Interviewer: We start with a 74-residue minibinder against a DNA-binding MarR family transcriptional regulator from the Terrabacteria group.

Target: MAHPRWLDEEQQRTWRAYLAATRLVFERVERQMQSDSGMPQAYYEILVRLSEAPEHTLRMSLLATSSLSSRSRVSHAVARMEESGWIRRRSCPTDRRGQLAELTDEGMRVLREAAPGHATTVQEVLFDGLSPGQQAALLDVGEALVAHLSTGRTWPADDDSGSCPDDDAPGAEGCPDDSATG

Starting binder: SFHNYGKQIALILARAVLRYARKIIEENGHLSPRDRRRIERMLRFLIKLARQYGVEDDEKLREVFNEIEEILSQ

How does it sit?

Designer: Its opening loop and first helical turn make backbone hydrogen bonds to target E52. Helix 1 runs on past target E143 to T151, while helix 2 lays F45 across target L62, T65, W155 and P156. Structures and binding outcomes alike are computed, not measured.

Interviewer: Call the best binder so far the parent sequence. Is the mutant with I9M and Q52V an improvement on it?

Designer: Yes, a large predicted improvement, and both swaps carry forward. Binder I9 rested on target S66 and L68, whereas methionine only grazes R49 and S66. In helix 2, V52 keeps the glutamine's contact with target L62 and adds P54. Valine plausibly suits that nonpolar patch, though this mutant cannot separate the swaps.

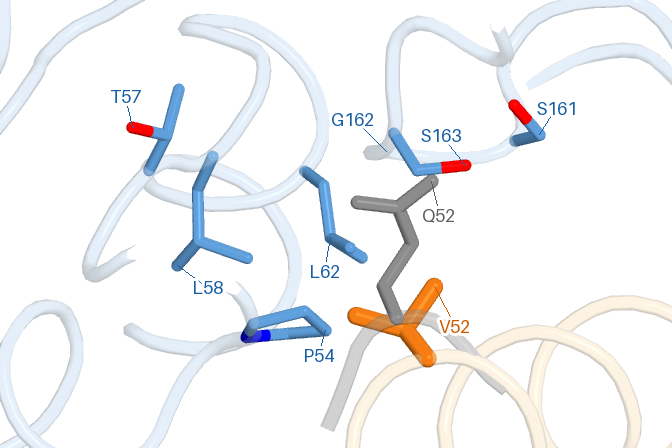
Q52V near target P54, L58 and L62, with the old side chain gray, the new one orange and target residues blue. Dashes in these pictures mark polar contacts in a single prediction; the description keeps to bonds found in a majority of the models.

Interviewer: How do R19M and R41Q affect the thermodynamic favourability of binding?

Designer: It is predicted to fall steeply, so the parent sequence stays. Binder R19 lay against target A144 and A147, and R41 brushed target W155 and P156. The mutant has no reliable bound arrangement, so contacts cannot tell us which swap is responsible.

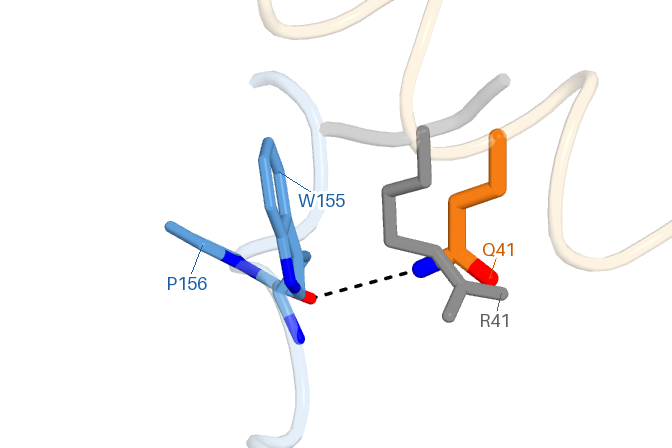
R41Q beside target W155 and P156.

Interviewer: Is the M42G mutant a stronger or weaker binder?

Designer: Much weaker, by prediction. Binder M42 reaches from helix 2 to target T151 and W155, while glycine hardly meets W155. Binder R38 also loses its hydrogen bond to the target T151 backbone. Removing the side chain probably leaves a gap and may loosen the helix.

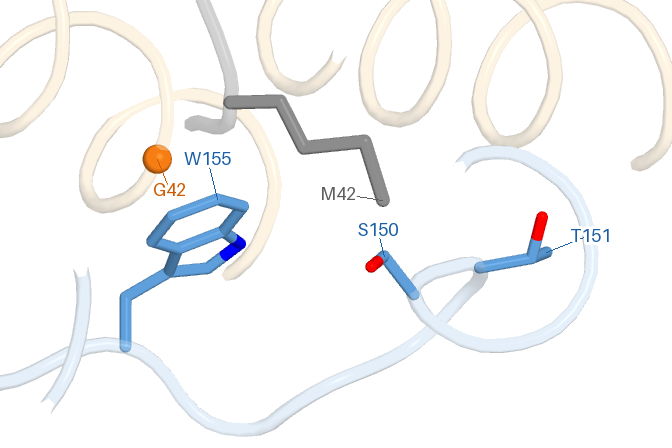
M42G beside target S150, T151 and W155.

Interviewer: Do R15K and A16S make a stronger binder?

Designer: No, the prediction is weaker. In helix 1, K15 forms a salt bridge with target E143, which the arginine only skimmed. But binder A16 touched target V146 and A147, and serine keeps only A147. A hydroxyl on that nonpolar surface may cost more than the bridge returns.

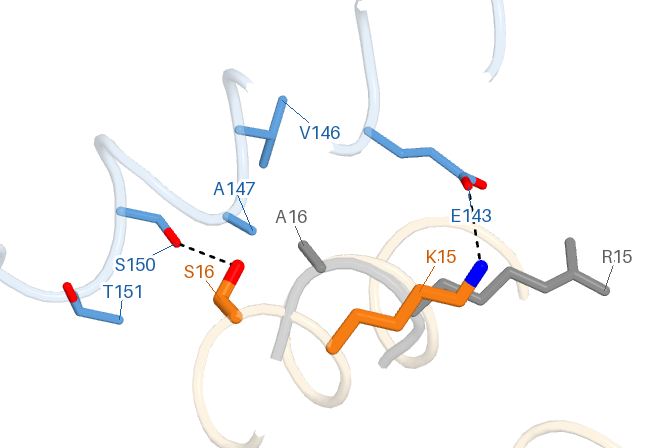
R15K and A16S near target E143, V146 and A147.

Interviewer: Is I12E with Y20R an improvement?

Designer: No, it's a big predicted step backward, with no dependable placement on the target. Binder I12 sat at the edge of target E143, so glutamate could bring like charges together. Binder Y20 leaned on target T151, where arginine may be a poor substitute for a ring. Either could matter.

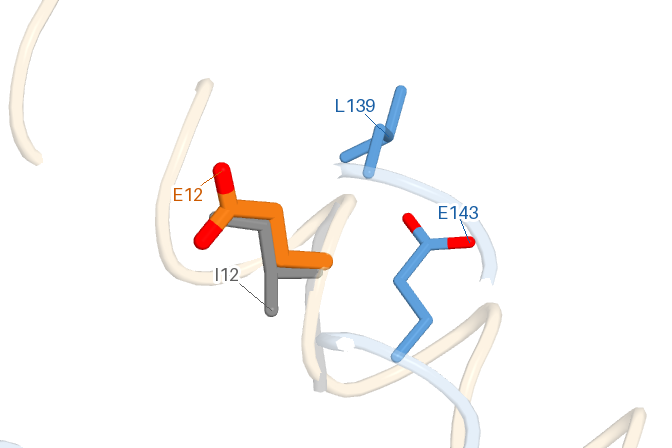
I12E, laid onto the parent sequence's pose, near target L139 and E143.

Interviewer: What happens to favourability when R19M comes with L46R?

Designer: It is essentially unaffected in the prediction, and neither swap is kept. Binder M19 covers target A144 and A147 as arginine did. Binder R46 has less contact with target W155 than leucine had, and binder R44 loses its salt bridge to target D158. The contacts don't explain why that is tolerated. The result does cast suspicion on R41Q in the earlier pair.

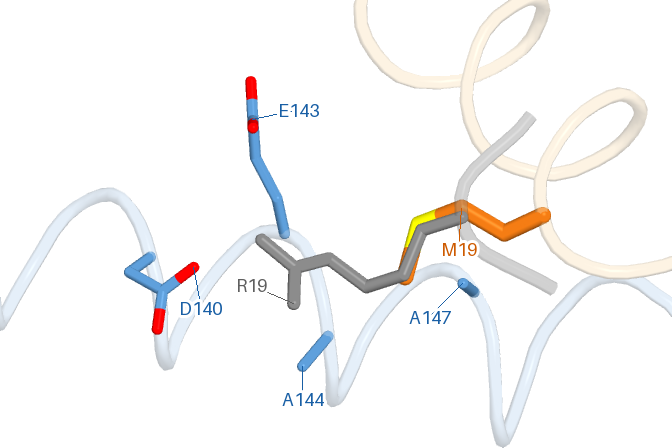
R19M near target D140, A144 and A147.

Interviewer: Stronger or weaker with I12R?

Designer: Far weaker, as computed, and no bound position can be trusted. Arginine might seem a partner for target E143, yet both mutants with a charge at binder position 12 fare badly. Perhaps the site needs something compact and nonpolar, though isoleucine's faint contact doesn't establish that.

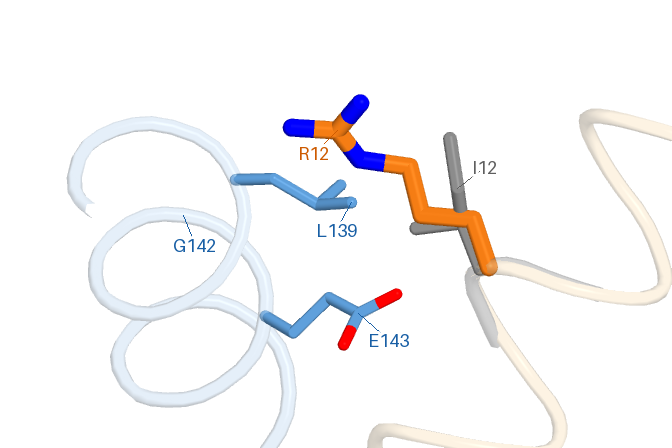
I12R, laid onto the parent sequence's pose, near target L139, G142 and E143.

Interviewer: Does F45G strengthen binding?

Designer: No, it is predicted to weaken it greatly. The binder's ring spanned target L62, T65, W155 and P156, whereas glycine merely brushes A157 and D158. A large hydrophobic side chain seems necessary to join those two stretches of the target.

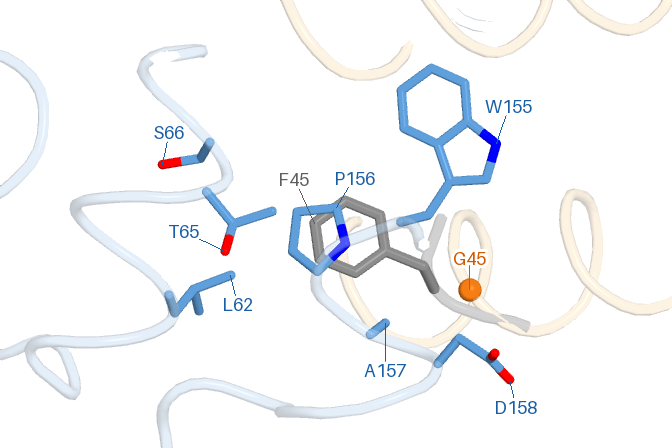
F45G amid target L62, T65, W155 and P156.

Interviewer: Do F2V and R38Q improve on the parent sequence?

Designer: No, they're a predicted step backward. In the opening loop, F2 lay on target R112 and A115, and valine finds no lasting contact. Binder Q38 preserves the hydrogen bond to the target T151 backbone. The missing ring is a likely cause, but the bridge from binder R44 to target D158 also disappears.

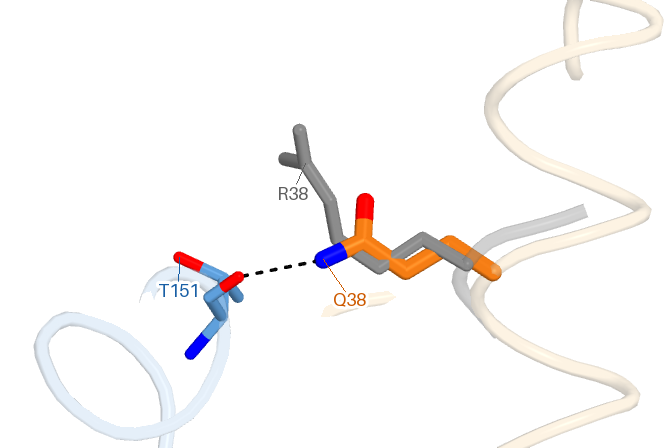
R38Q beside target T151.

Interviewer: How does favourability respond to Y5F and R41V?

Designer: The computed favourability goes down. Binder F5 keeps the backbone bond to target E52 and settles against V48 and R49. Binder V41 meets target A157 in place of light contacts with W155 and P156, while binder R44 loses its bridge to target D158. Removing positive charge near that acidic stretch may hurt, though neither swap is isolated.

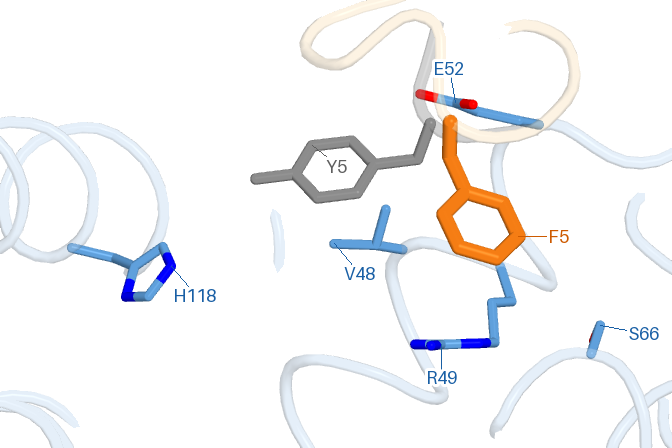
Y5F near target V48, R49, E52 and S66.

Interviewer: Is M42Q stronger or weaker?

Designer: Stronger, by prediction, and it joins the parent sequence. Glutamine retains methionine's packing against target T151 and W155, adds P156, and hydrogen-bonds to the backbones of T151 and W155. Binder R41 also takes over the target D158 salt bridge from R44. Together with the glycine mutant, this suggests the site rewards a side chain that fills the space and has a polar tip.

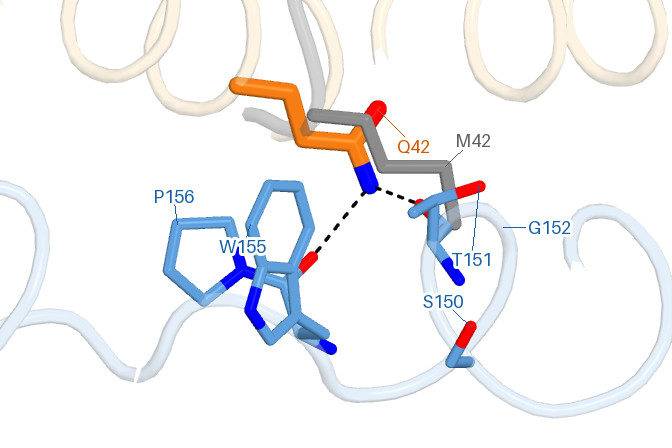
M42Q beside target T151, W155 and P156.

Interviewer: Is the mutant with V17Q and K48H stronger than that?

Designer: No, it is expected to be far weaker. Binder V17 touched target T151, and glutamine holds no contact. Binder K48 met target G162 and formed a salt bridge with D168, whereas histidine only grazes target L62. Lost packing and lost charge pairing could both contribute.

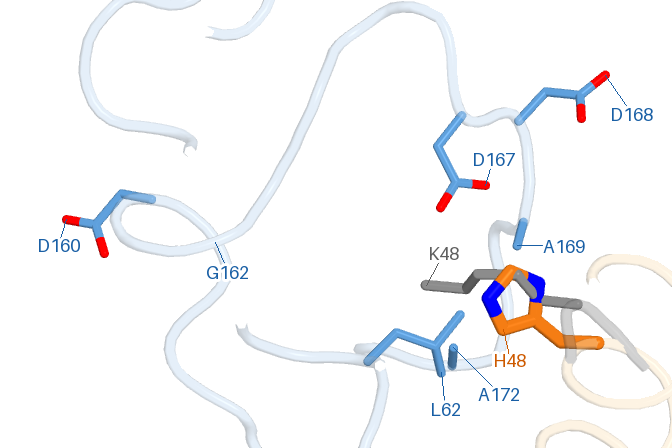
K48H near target L62, G162 and D168.

Interviewer: Is R41D an improvement?

Designer: No, a large predicted setback. Binder R41 paired with target D158 and lay against S161, and aspartate does neither. It probably repels D158 as well. The earlier mutants that removed this arginine also lost ground, consistent with a preference for positive charge here.

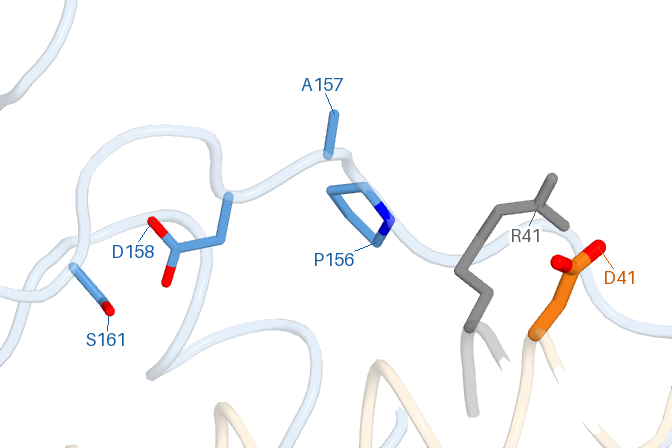
R41D near target P156, D158 and S161.

Interviewer: What does A16K do to favourability?

Designer: It drops sharply in the prediction, leaving no credible docked arrangement. Binder A16 nestled against target V146, A147 and T151. Lysine is probably too long and too polar for that spot, which fits the decline of the mutant carrying serine there.

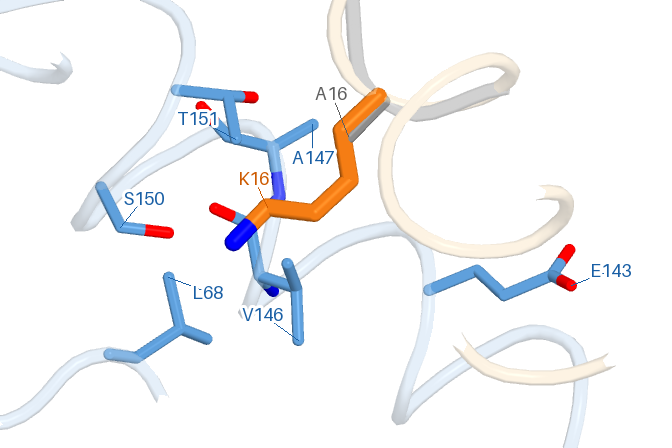
A16K, laid onto the parent sequence's pose, near target V146, A147 and T151.

Interviewer: Stronger or weaker with Y5H and L49E?

Designer: Weaker, as modelled. In this parent sequence, Y5 hydrogen-bonds to target R49 and S66. Histidine loses those bonds, keeps the backbone link to E52 and touches V48. Binder position 49 shifts from target S66 to L62, putting a charge against a hydrophobic side chain. Either change could be costly.

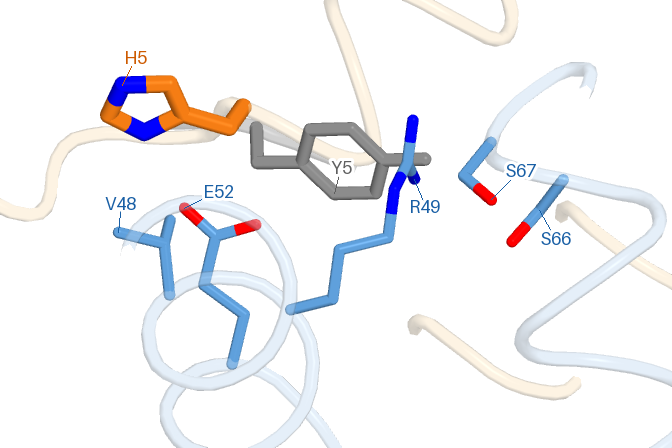
Y5H near target V48, R49, E52 and S66.

Interviewer: Do H3F and I12V give a stronger binder?

Designer: Yes, stronger by prediction, and both are kept. Binder H3 touched target V48 and hydrogen-bonded to Y44. Phenylalanine gives up that bond but spreads over target V48, E52, L111 and A115, with a backbone bond to E52. Binder V12, like isoleucine, only skims the target, so the ring's broader packing looks the likelier cause.

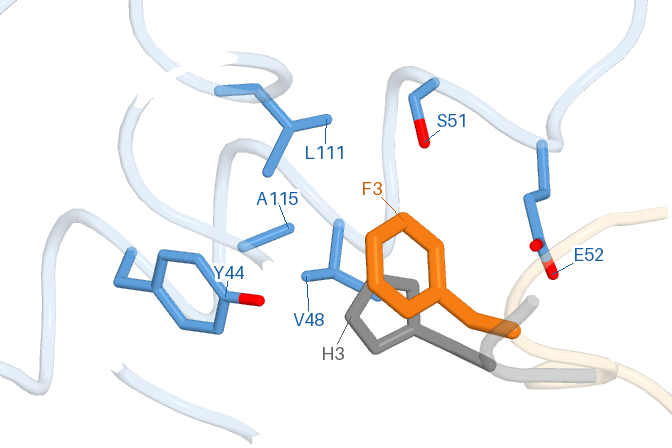
H3F amid target Y44, V48, E52, L111 and A115.

Interviewer: Is it an improvement to go back with F3H and Q42M?

Designer: No, it's a predicted step backward. Binder H3 regains its bond to target Y44 but loses the wider packing, and binder M42 cannot make glutamine's bonds to the target backbone. This supports keeping F3 and Q42, without showing each one's share.

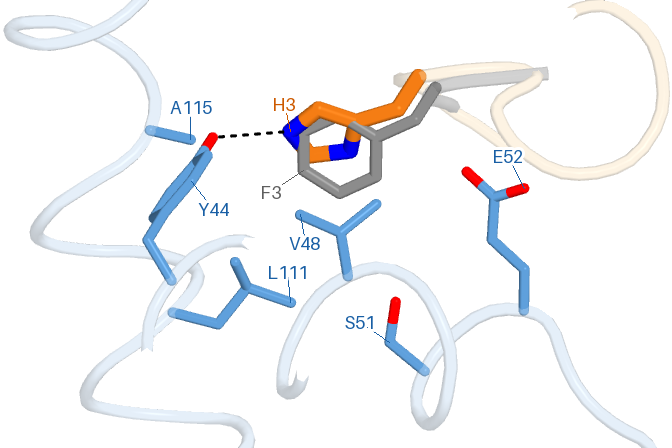
F3H near target Y44, V48, L111 and A115.

Interviewer: How does V52Q affect favourability?

Designer: The predicted favourability falls a long way. Binder Q52 touches target L58 and L62 but lets go of P54, and binder R38 loses a bond to the target R153 backbone. This isolates one of the first two swaps and suggests valine supplied much of that gain, perhaps by fitting between proline and leucine without burying an amide.

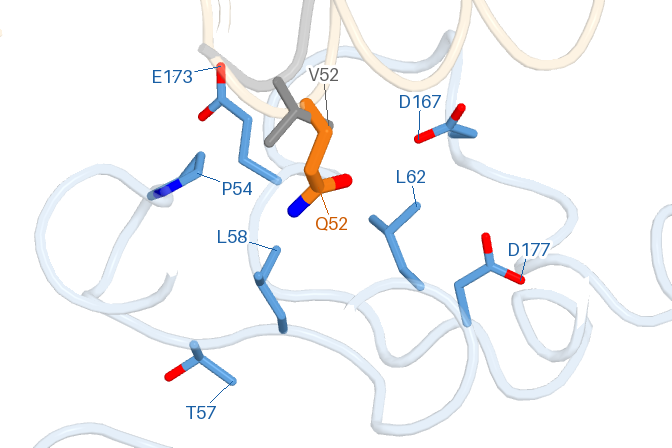
V52Q near target P54, L58 and L62.

Interviewer: Which design is best overall?

Designer: The one carrying H3F, I9M, I12V, M42Q and Q52V. It is predicted to bind far better than the start, with a confidently modelled interface.

Final binder: SFFNYGKQMALVLARAVLRYARKIIEENGHLSPRDRRRIERQLRFLIKLARVYGVEDDEKLREVFNEIEEILSQ

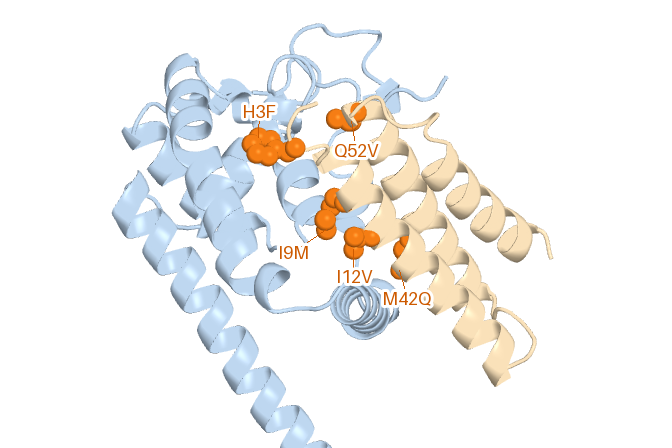
The final complex, with the target pale blue, the binder pale orange and side chains that differ from the start as orange spheres.

Interviewer: So what does this target want from a binder?

Designer: The predictions favor hydrophobic anchors: phenylalanine at binder position 3 against target V48, L111 and A115, a large ring at 45 spanning target L62 and W155, and a compact valine at 52 beside target P54. They also favor well-placed polar groups: glutamine at 42 for the target T151 and W155 backbones, arginine at 41 for target D158, and an opening loop whose backbone engages target E52.

Binder position 16 does best small and nonpolar, and 12 uncharged. Keeping binder F2, Y5, V17 and K48 looks prudent, although that evidence comes from paired swaps. The predictions disfavor glycine at 42 or 45, an acid at 41, lysine at 16 and glutamine at 52.